Target, an RNA methyltransferase from Alphaproteobacteria: MAIDEALSARLRDRLAGLEGVSEKKMFGGLCFMVNGHMVAAASRRNGEGRYLFRIGKENADAAARLGQSEPMIHNGRRMSGFYFVDADDCSDADFAEWMSVAVENAFSLPPKP

Starting antibody Fv, numbered sequentially along each chain: VH: QVQLQESGPGLVKPSETLSLTCTVSGFSVSLYQAHWVRQAPGKGLEWLGVIYTSGFTEYNTPFTSRLTISVDTSKNQFSLKLSSVTAADTAVYYCARHYKSVLDHWGQGTLVTVSS VL: EIVLTQSPDFQSVTPKEKVTITCRASQSAKKHLHWYQQKPDQSPKLLIKHKSELVSGIPSRFSGSGSGTDFTLTINSLEAEDAATYYCQQTLKLPVTFGQGTKLEIK

Folding the sequences together gives this model.
Amino acid sequence: MAIDEALSARLRDRLAGLEGVSEKKMFGGLCFMVNGHMVAAASRRNGEGRYLFRIGKENADAAARLGQSEPMIHNGRRMSGFYFVDADDCSDADFAEWMSVAVENAFSLPPKP
Amino acid sequence: QVQLQESGPGLVKPSETLSLTCTVSGFSVSLYQAHWVRQAPGKGLEWLGVIYTSGFTEYNTPFTSRLTISVDTSKNQFSLKLSSVTAADTAVYYCARHYKSVLDHWGQGTLVTVSS
Amino acid sequence: EIVLTQSPDFQSVTPKEKVTITCRASQSAKKHLHWYQQKPDQSPKLLIKHKSELVSGIPSRFSGSGSGTDFTLTINSLEAEDAATYYCQQTLKLPVTFGQGTKLEIK
Repeated sequence: MAIDEALSARLRDRLAGLEGVSEKKMFGGLCFMVNGHMVAAASRRNGEGRYLFRIGKENADAAARLGQSEPMIHNGRRMSGFYFVDADDCSDADFAEWMSVAVENAFSLPPKP
Repeated sequence: QVQLQESGPGLVKPSETLSLTCTVSGFSVSLYQAHWVRQAPGKGLEWLGVIYTSGFTEYNTPFTSRLTISVDTSKNQFSLKLSSVTAADTAVYYCARHYKSVLDHWGQGTLVTVSS
Repeated sequence: EIVLTQSPDFQSVTPKEKVTITCRASQSAKKHLHWYQQKPDQSPKLLIKHKSELVSGIPSRFSGSGSGTDFTLTINSLEAEDAATYYCQQTLKLPVTFGQGTKLEIK
């Protein structure tokens, strides 16, 4: 995976003006944090762009209502509250909703020192 | 069962504000995006805007200065206000639910006529 | 903005004929192209979502196909009840846009 500047800029623009935003390079992509909690990440591998959204395990129903996502699997285990979305096929309205739920989830958590 | 129902005054005077309510049953307005679409008599469909579950909105460019879409979770309703109306705003107005990337349920529509 | 152009604007057809309506997008809509049927004095009714997915409860004589910028709604063996105006819609990019409509009449 590699950093995709356009996808990363889109995430950055959606987070503009929020307090506590930071960025971290992770696993060949760029991850965006709010108060130390991951919100979203963007990457591209073999021409395929993809978002990872952290909406929280309590919001699985929101992912189901949005559809067209895959739960994150890491070392054979499902990472509750994390969803991959094909970035090149994500509509503007769905992207905005994914980001909205992810940001709300991050703000619902205690800030990390 | 999912239902949406638009209501409001059928006649609005030029330069005044058009105000509509979309009353919803079968789902919570706090859990779904909703869109507003209008159709002038004998014409095609025109998208007005969307309200997200957060309450954030996005509007079609010609309407950004005149349009307000809102939600009232206690009444399970969406609302639309369009200010400074002219005869060009005469149309049937629809609200629609966003589910799995599509507008899957629409209200019956309500005709609003802008006339002196 | 993605502009959708339908063809034809109007078609008068005989029952049991195959009807084809096309929708051309000014740029790729990917899979986010949907088809609606609207009868007089009714709201639009979703028929096909995401190019080719038939909505539950819609008769199987309706089908959708296409890719990228060129999309087709097909009605196999037209029924009298299919007289309506048909719209394509894209939801990939805001603003959401519709084609200008295709009116079908039965002879």

Every structure and binding effect described here is predicted by computation, not measured.

## Round 1: light L92Y

What does the replacement L92Y in light CDR3 do to the starting design?

Result: Predicted affinity is about the same, and the starting design remains the template. Light Leu92 makes a backbone-to-backbone hydrogen bond with target Asp92. Tyrosine keeps it, lies against target Asp89, Cys90 and Ser91, and hydrogen-bonds to the backbone of target Asp88. Light Lys93 gains a salt bridge to target Asp92 but nears the like charge of target Arg10, while light Lys30 loses its packing against target Asp88. These gains and costs may cancel.

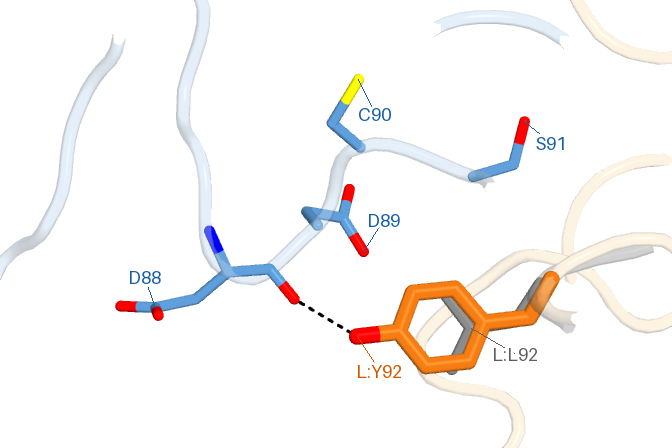
Light L92Y beside target Asp88 to Ser91, with the old side chain gray, the new one orange and target residues blue. Each close-up shows one of several predicted models, with close polar atoms joined by dashes; the discussion ignores those that don't recur across predictions.

## Round 2: heavy Y32A

What happens when Y32A trims a ring in heavy CDR1 to a methyl group?

Result: The replacement is predicted to weaken binding and is dropped. Heavy Tyr32 rests against target Arg65, whereas alanine makes no lasting contact. A broad aromatic face suits arginine's long, flat-tipped side chain, and new packing between light His32 and target Asp89 apparently cannot make up for its loss.

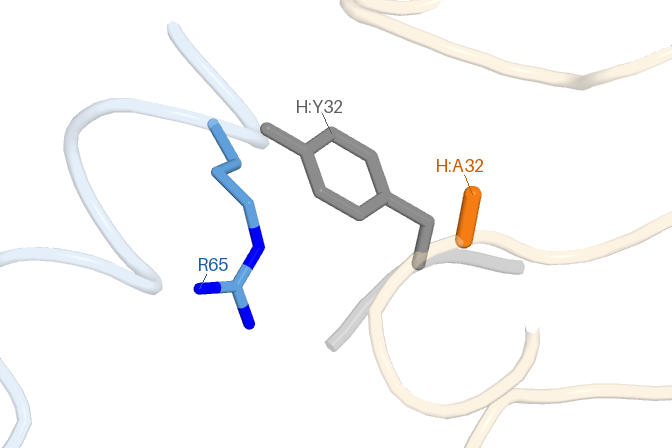
Heavy Y32A with target Arg65.

## Round 3: heavy Y52R

How does the template respond to Y52R in heavy CDR2?

Result: Predicted affinity is much lower, so tyrosine stays. Heavy Tyr52 covers target Ala93 and Ala96. Arginine keeps only the Ala96 contact, and the backbone of heavy Thr53 loses its hydrogen bond to target Glu97. Disturbing that neighboring bond may account for part of the cost.

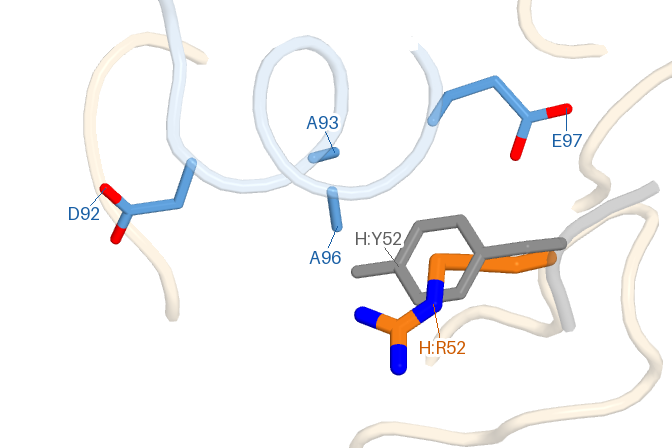
Heavy Y52R near target Asp92, Ala93, Ala96 and Glu97.

## Round 4: light L92F

What is the effect of placing phenylalanine in light CDR3 through L92F?

Result: The variant comes out ahead in the prediction and becomes the template. Phenylalanine preserves leucine's backbone bond to target Asp92 and adds packing along target Asp89, Cys90 and Ser91. As in round 1, light Lys93 gains a salt bridge to target Asp92 and light Lys30 loosens from target Asp88.

Since tyrosine covers the same loop without benefit, the ring alone is not the explanation. Phenylalanine has no hydroxyl to strip of water, and the close approach of light Lys93 to target Arg10 does not appear here. Either difference might contribute.

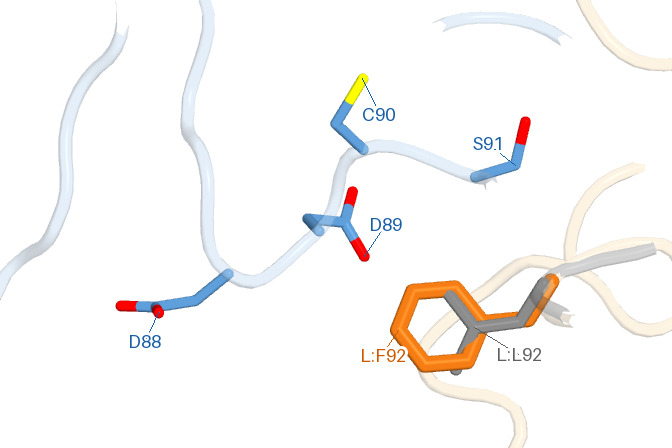
Light L92F beside target Asp88, Asp89, Cys90 and Ser91.

## Round 5: heavy Y52R

With light Phe92 in place, what does heavy Y52R do?

Result: Predicted binding is essentially unchanged, and the template stands. Arginine again touches target Ala96 but not Ala93, and now sits near positively charged target Arg14. Light Phe92 gives up target Asp89 and Cys90. In exchange, heavy Lys100 meets target Gly67, heavy Ser101 hydrogen-bonds to target Ser91, and light Lys30 returns to target Asp88. The heavy Thr53 backbone bond is not lost this time, which may help explain the contrast with round 3.

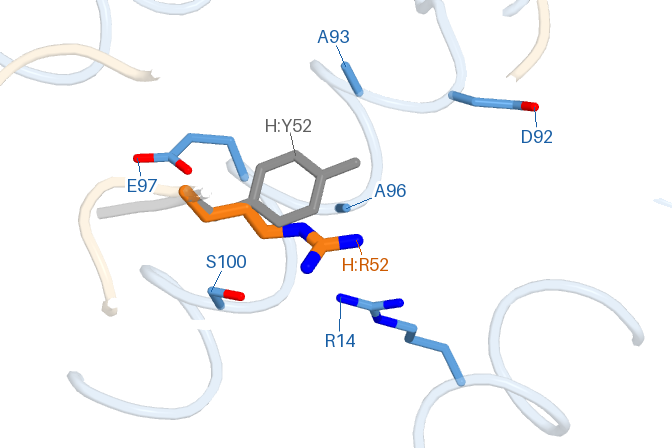
Heavy Y52R among target Arg14, Ala93, Ala96, Glu97 and Ser100.

## Round 6: light K30G

What follows when K30G removes a side chain from light CDR1?

Result: The predicted effect is strongly negative, and lysine is retained. Light Lys30 only grazes target Asp88 and Asp89, yet the glycine variant cannot be placed reliably on the target. Such faint contacts do not explain so large a loss. Longer-range attraction to the acidic loop may matter, or glycine may make the CDR too flexible.

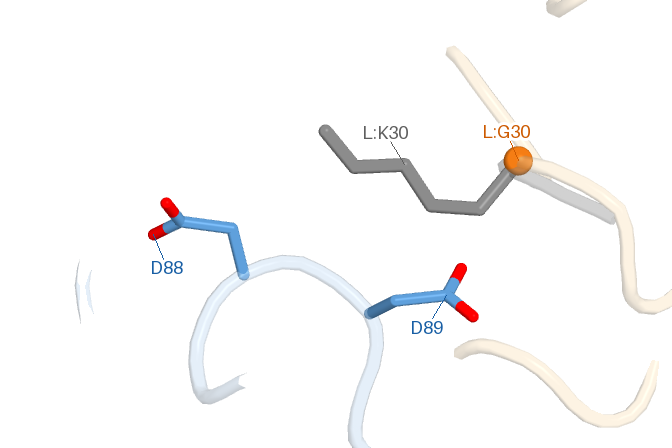
Light K30G, overlaid on the earlier design's pose, near target Asp88 and Asp89.

## Round 7: heavy Y52L and light V96E

How do Y52L in heavy CDR2 and V96E in light CDR3 fare together?

Result: The pair is predicted to strengthen binding, and both enter the template. Heavy Leu52 keeps tyrosine's contact with target Ala96, a natural nonpolar match, and lets go of target Ala93. Light position 96 has no persistent target contact as either valine or glutamate. Elsewhere, heavy Gln33 gains a hydrogen bond to target Glu97. Neither replacement is tested alone, so neither can take the credit.

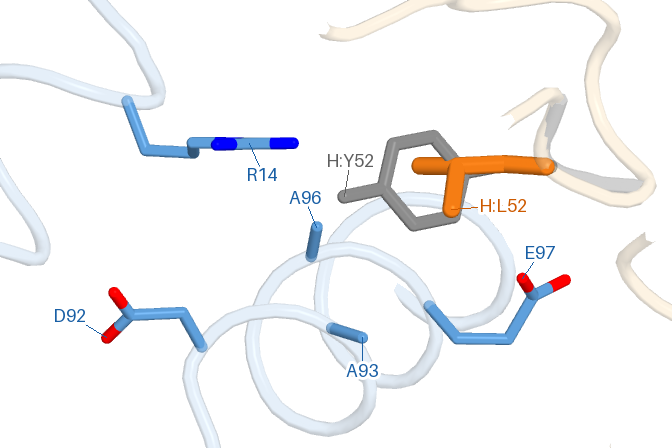
Heavy Y52L with target Arg14, Asp92, Ala93, Ala96 and Glu97.

## Round 8: light K31R

Does exchanging one positive side chain for another, K31R in light CDR1, change the prediction?

Result: Predicted affinity holds level, and the template keeps lysine. Both residues lie against target Asp89 and form a salt bridge with it. Arginine also reaches target Gln68, but that contact seems to add little.

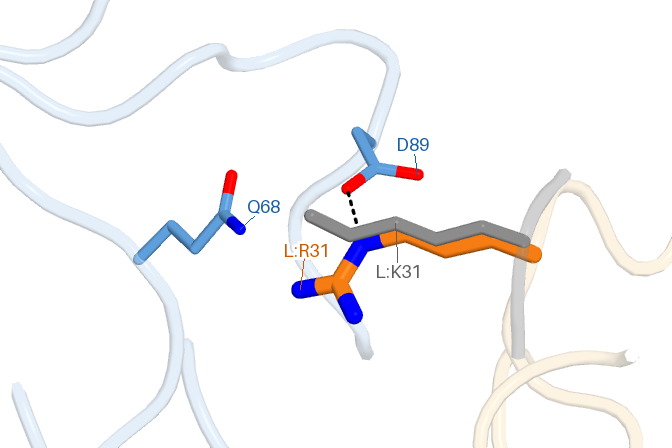
Light K31R beside target Gln68 and Asp89.

## Round 9: heavy L52S and S101F

What comes of combining L52S in heavy CDR2 with S101F in heavy CDR3?

Result: This variant falls far behind in the prediction and is discarded. In the template, heavy Leu52 touches target Ala96 and heavy Ser101 hydrogen-bonds to target Asp94. The variant has no dependable modelled pose. Phenylalanine cannot supply serine's hydroxyl and may crowd the site, while serine offers less nonpolar surface than leucine. Either replacement, or both, could be responsible.

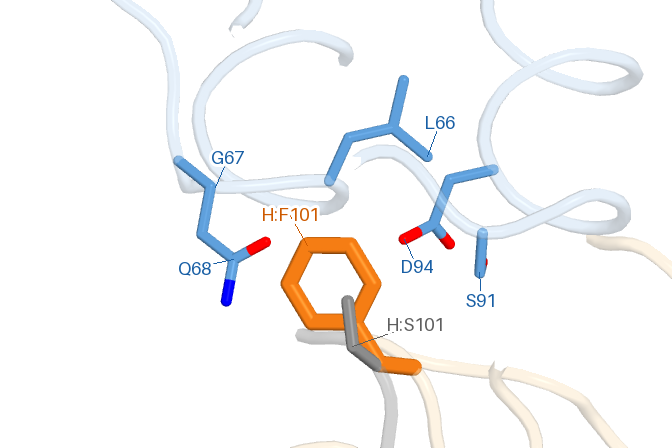
Heavy S101F near target Leu66, Gly67, Gln68, Ser91 and Asp94.

## Round 10: heavy Q33Y and light L94K

Where do Q33Y in heavy CDR1 and L94K in light CDR3 leave the design?

Result: They are predicted to weaken binding greatly, and neither is kept. Heavy Gln33 hydrogen-bonds to target Glu97 and the backbone of target Ala93. Light Leu94 holds target Asp92 through packing and a backbone hydrogen bond. The variant's position on the target is uncertain, so its contacts are unknown. Tyrosine may be too bulky or lysine may pack poorly, but their effects cannot be separated.

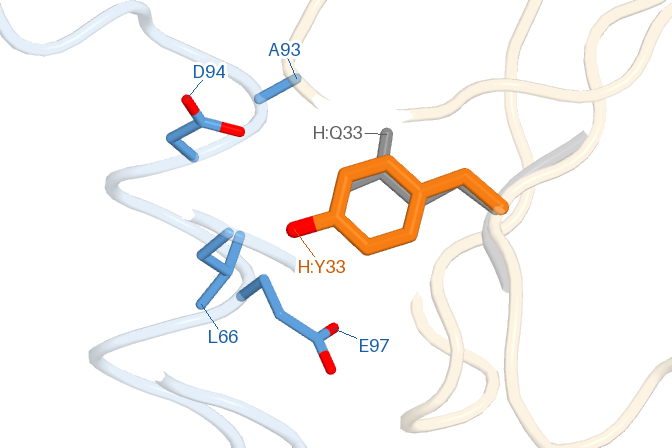
Heavy Q33Y among target Leu66, Ala93, Asp94 and Glu97.

## Round 11: heavy K100G

How does K100G in heavy CDR3 affect the template?

Result: Predicted affinity is lower, so lysine stays. Both residues share a backbone-to-backbone hydrogen bond with target Arg65. The variant even adds hydrogen bonds from heavy Ser101 to the backbone of target Leu66 and from light Lys31 to target Gln68. The contacts therefore leave the loss unexplained, though a floppier loop or the missing positive charge could contribute.

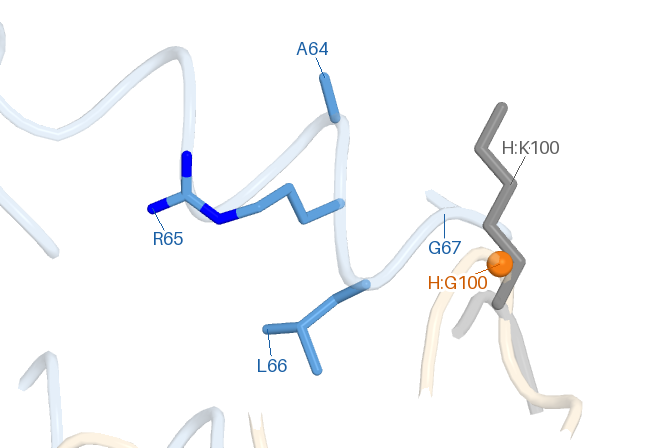
Heavy K100G beside target Ala64, Arg65, Leu66 and Gly67.

## Round 12: heavy L52Q

What does a polar amide do in heavy CDR2, introduced by L52Q?

Result: The predicted effect is neutral, and leucine remains. Glutamine maintains the contact with target Ala96 and hydrogen-bonds to target Ser100. However, heavy Ser54 loses its own bond to that serine, and heavy Gln33 loses its bond to target Glu97. The new bond appears to come at the expense of existing ones.

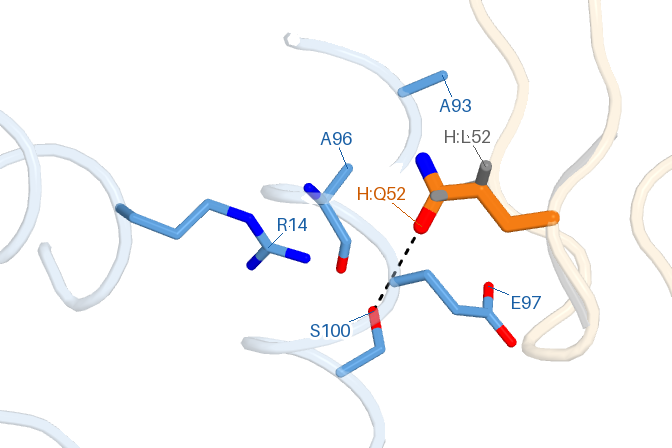
Heavy L52Q with target Arg14, Ala93, Ala96, Glu97 and Ser100.

## Round 13: heavy Q33M

What happens when Q33M puts methionine into heavy CDR1?

Result: Predicted affinity is higher, making this the new template. Glutamine's hydrogen bonds to target Ala93 and Glu97 give way to methionine packing against that glutamate. The gain comes even though light Lys93 moves near the like charge of target Arg10. A flexible nonpolar chain may fit this spot without the cost of drawing an amide out of water, which hydrogen bonds do not always repay.

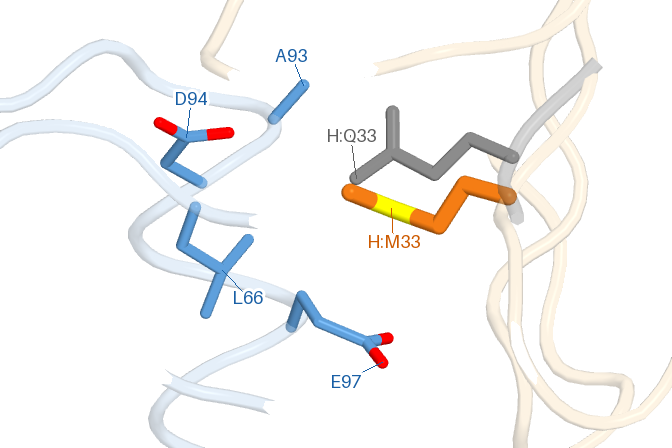
Heavy Q33M near target Leu66, Ala93, Asp94 and Glu97.

## Round 14: light K31L

How does the design respond to K31L in light CDR1?

Result: The variant runs even with the template in the prediction and is not adopted. Lysine's packing and salt bridge with target Asp89 disappear, and leucine merely brushes target Asp88 and Asp89. Light Phe92 also loses target Asp89 and Cys90. Meanwhile, light Lys30 settles against target Asp88 in a salt bridge, and light His32 shifts its hydrogen bond from the backbone of target Asp89 to that of Asp88. The neighboring lysine plausibly compensates.

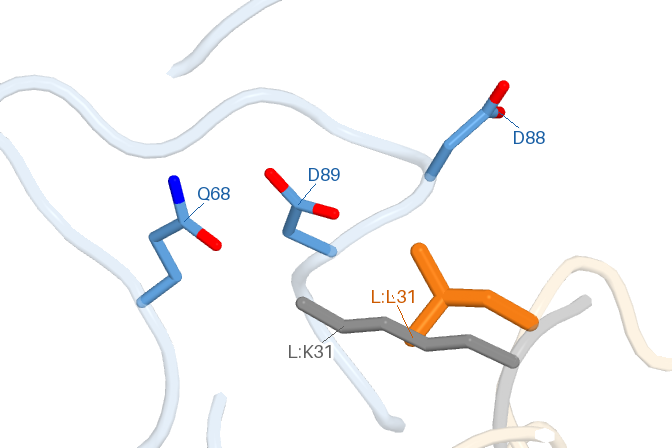
Light K31L beside target Gln68, Asp88 and Asp89.

## Round 15: heavy Y99L

What is the effect of trading a ring for a branched chain with Y99L in heavy CDR3?

Result: Little changes in predicted binding, and tyrosine is kept. Leucine lies against target Arg65 as tyrosine does, and heavy Ser101 gains a hydrogen bond to target Ser91. Packing here apparently does not require an aromatic ring.

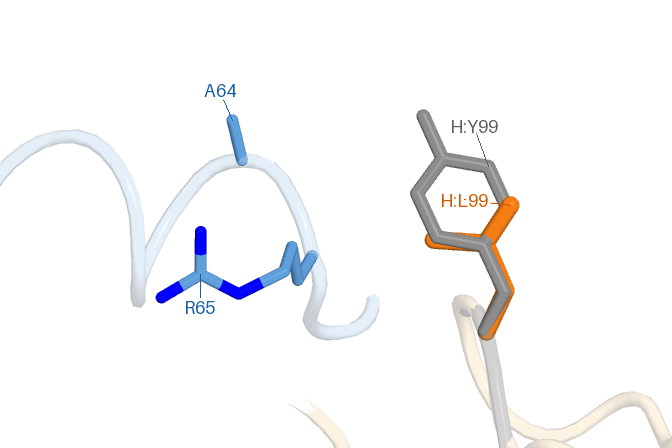
Heavy Y99L with target Ala64 and Arg65.

## The final design

The best design is the template from round 13, carrying heavy Q33M and Y52L with light L92F and V96E. Its predicted affinity is much higher than that of the starting design, and its interface is modelled with confidence.

Final sequence: VH: QVQLQESGPGLVKPSETLSLTCTVSGFSVSLYMAHWVRQAPGKGLEWLGVILTSGFTEYNTPFTSRLTISVDTSKNQFSLKLSSVTAADTAVYYCARHYKSVLDHWGQGTLVTVSS VL: EIVLTQSPDFQSVTPKEKVTITCRASQSAKKHLHWYQQKPDQSPKLLIKHKSELVSGIPSRFSGSGSGTDFTLTINSLEAEDAATYYCQQTFKLPETFGQGTKLEIK

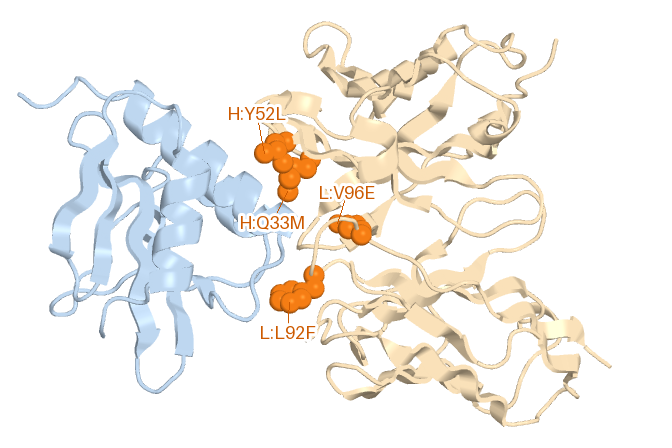
The whole final complex, with the target pale blue, the binder pale orange and side chains that differ from the start as orange spheres.

## What this target wants

Along the target helix bearing Ala96 and Glu97, the predictions favor medium-sized side chains that pack: methionine at heavy 33 and leucine at heavy 52, where glutamine does about as well. The leucine's benefit is seen only together with light Glu96. Around them, the final model has hydrogen bonds from heavy Thr53 to target Glu97, heavy Ser54 to target Ser100, and heavy His98 and Ser101 to target Asp94, plus a salt bridge from heavy Glu58 to target Arg14.

At target Arg65, the predictions favor large packing residues. Heavy Leu31, Tyr32 and Tyr99 surround it, with leucine an acceptable substitute at heavy 99, and heavy Lys100 pairs with its backbone.

Along target Asp88 to Asp92, they favor phenylalanine over leucine or tyrosine at light 92, with backbone bonds from light 92 and 94 and positive charge nearby. Light 31 accepts lysine or arginine, and also leucine, with light Lys30 then supplying a salt bridge.

The predictions disfavor glycine at light 30 or heavy 100, alanine at heavy 32, heavy L52S paired with heavy S101F, and heavy Q33Y paired with light L94K. Arginine at heavy 52 is predicted to be neutral or very costly, depending on the template.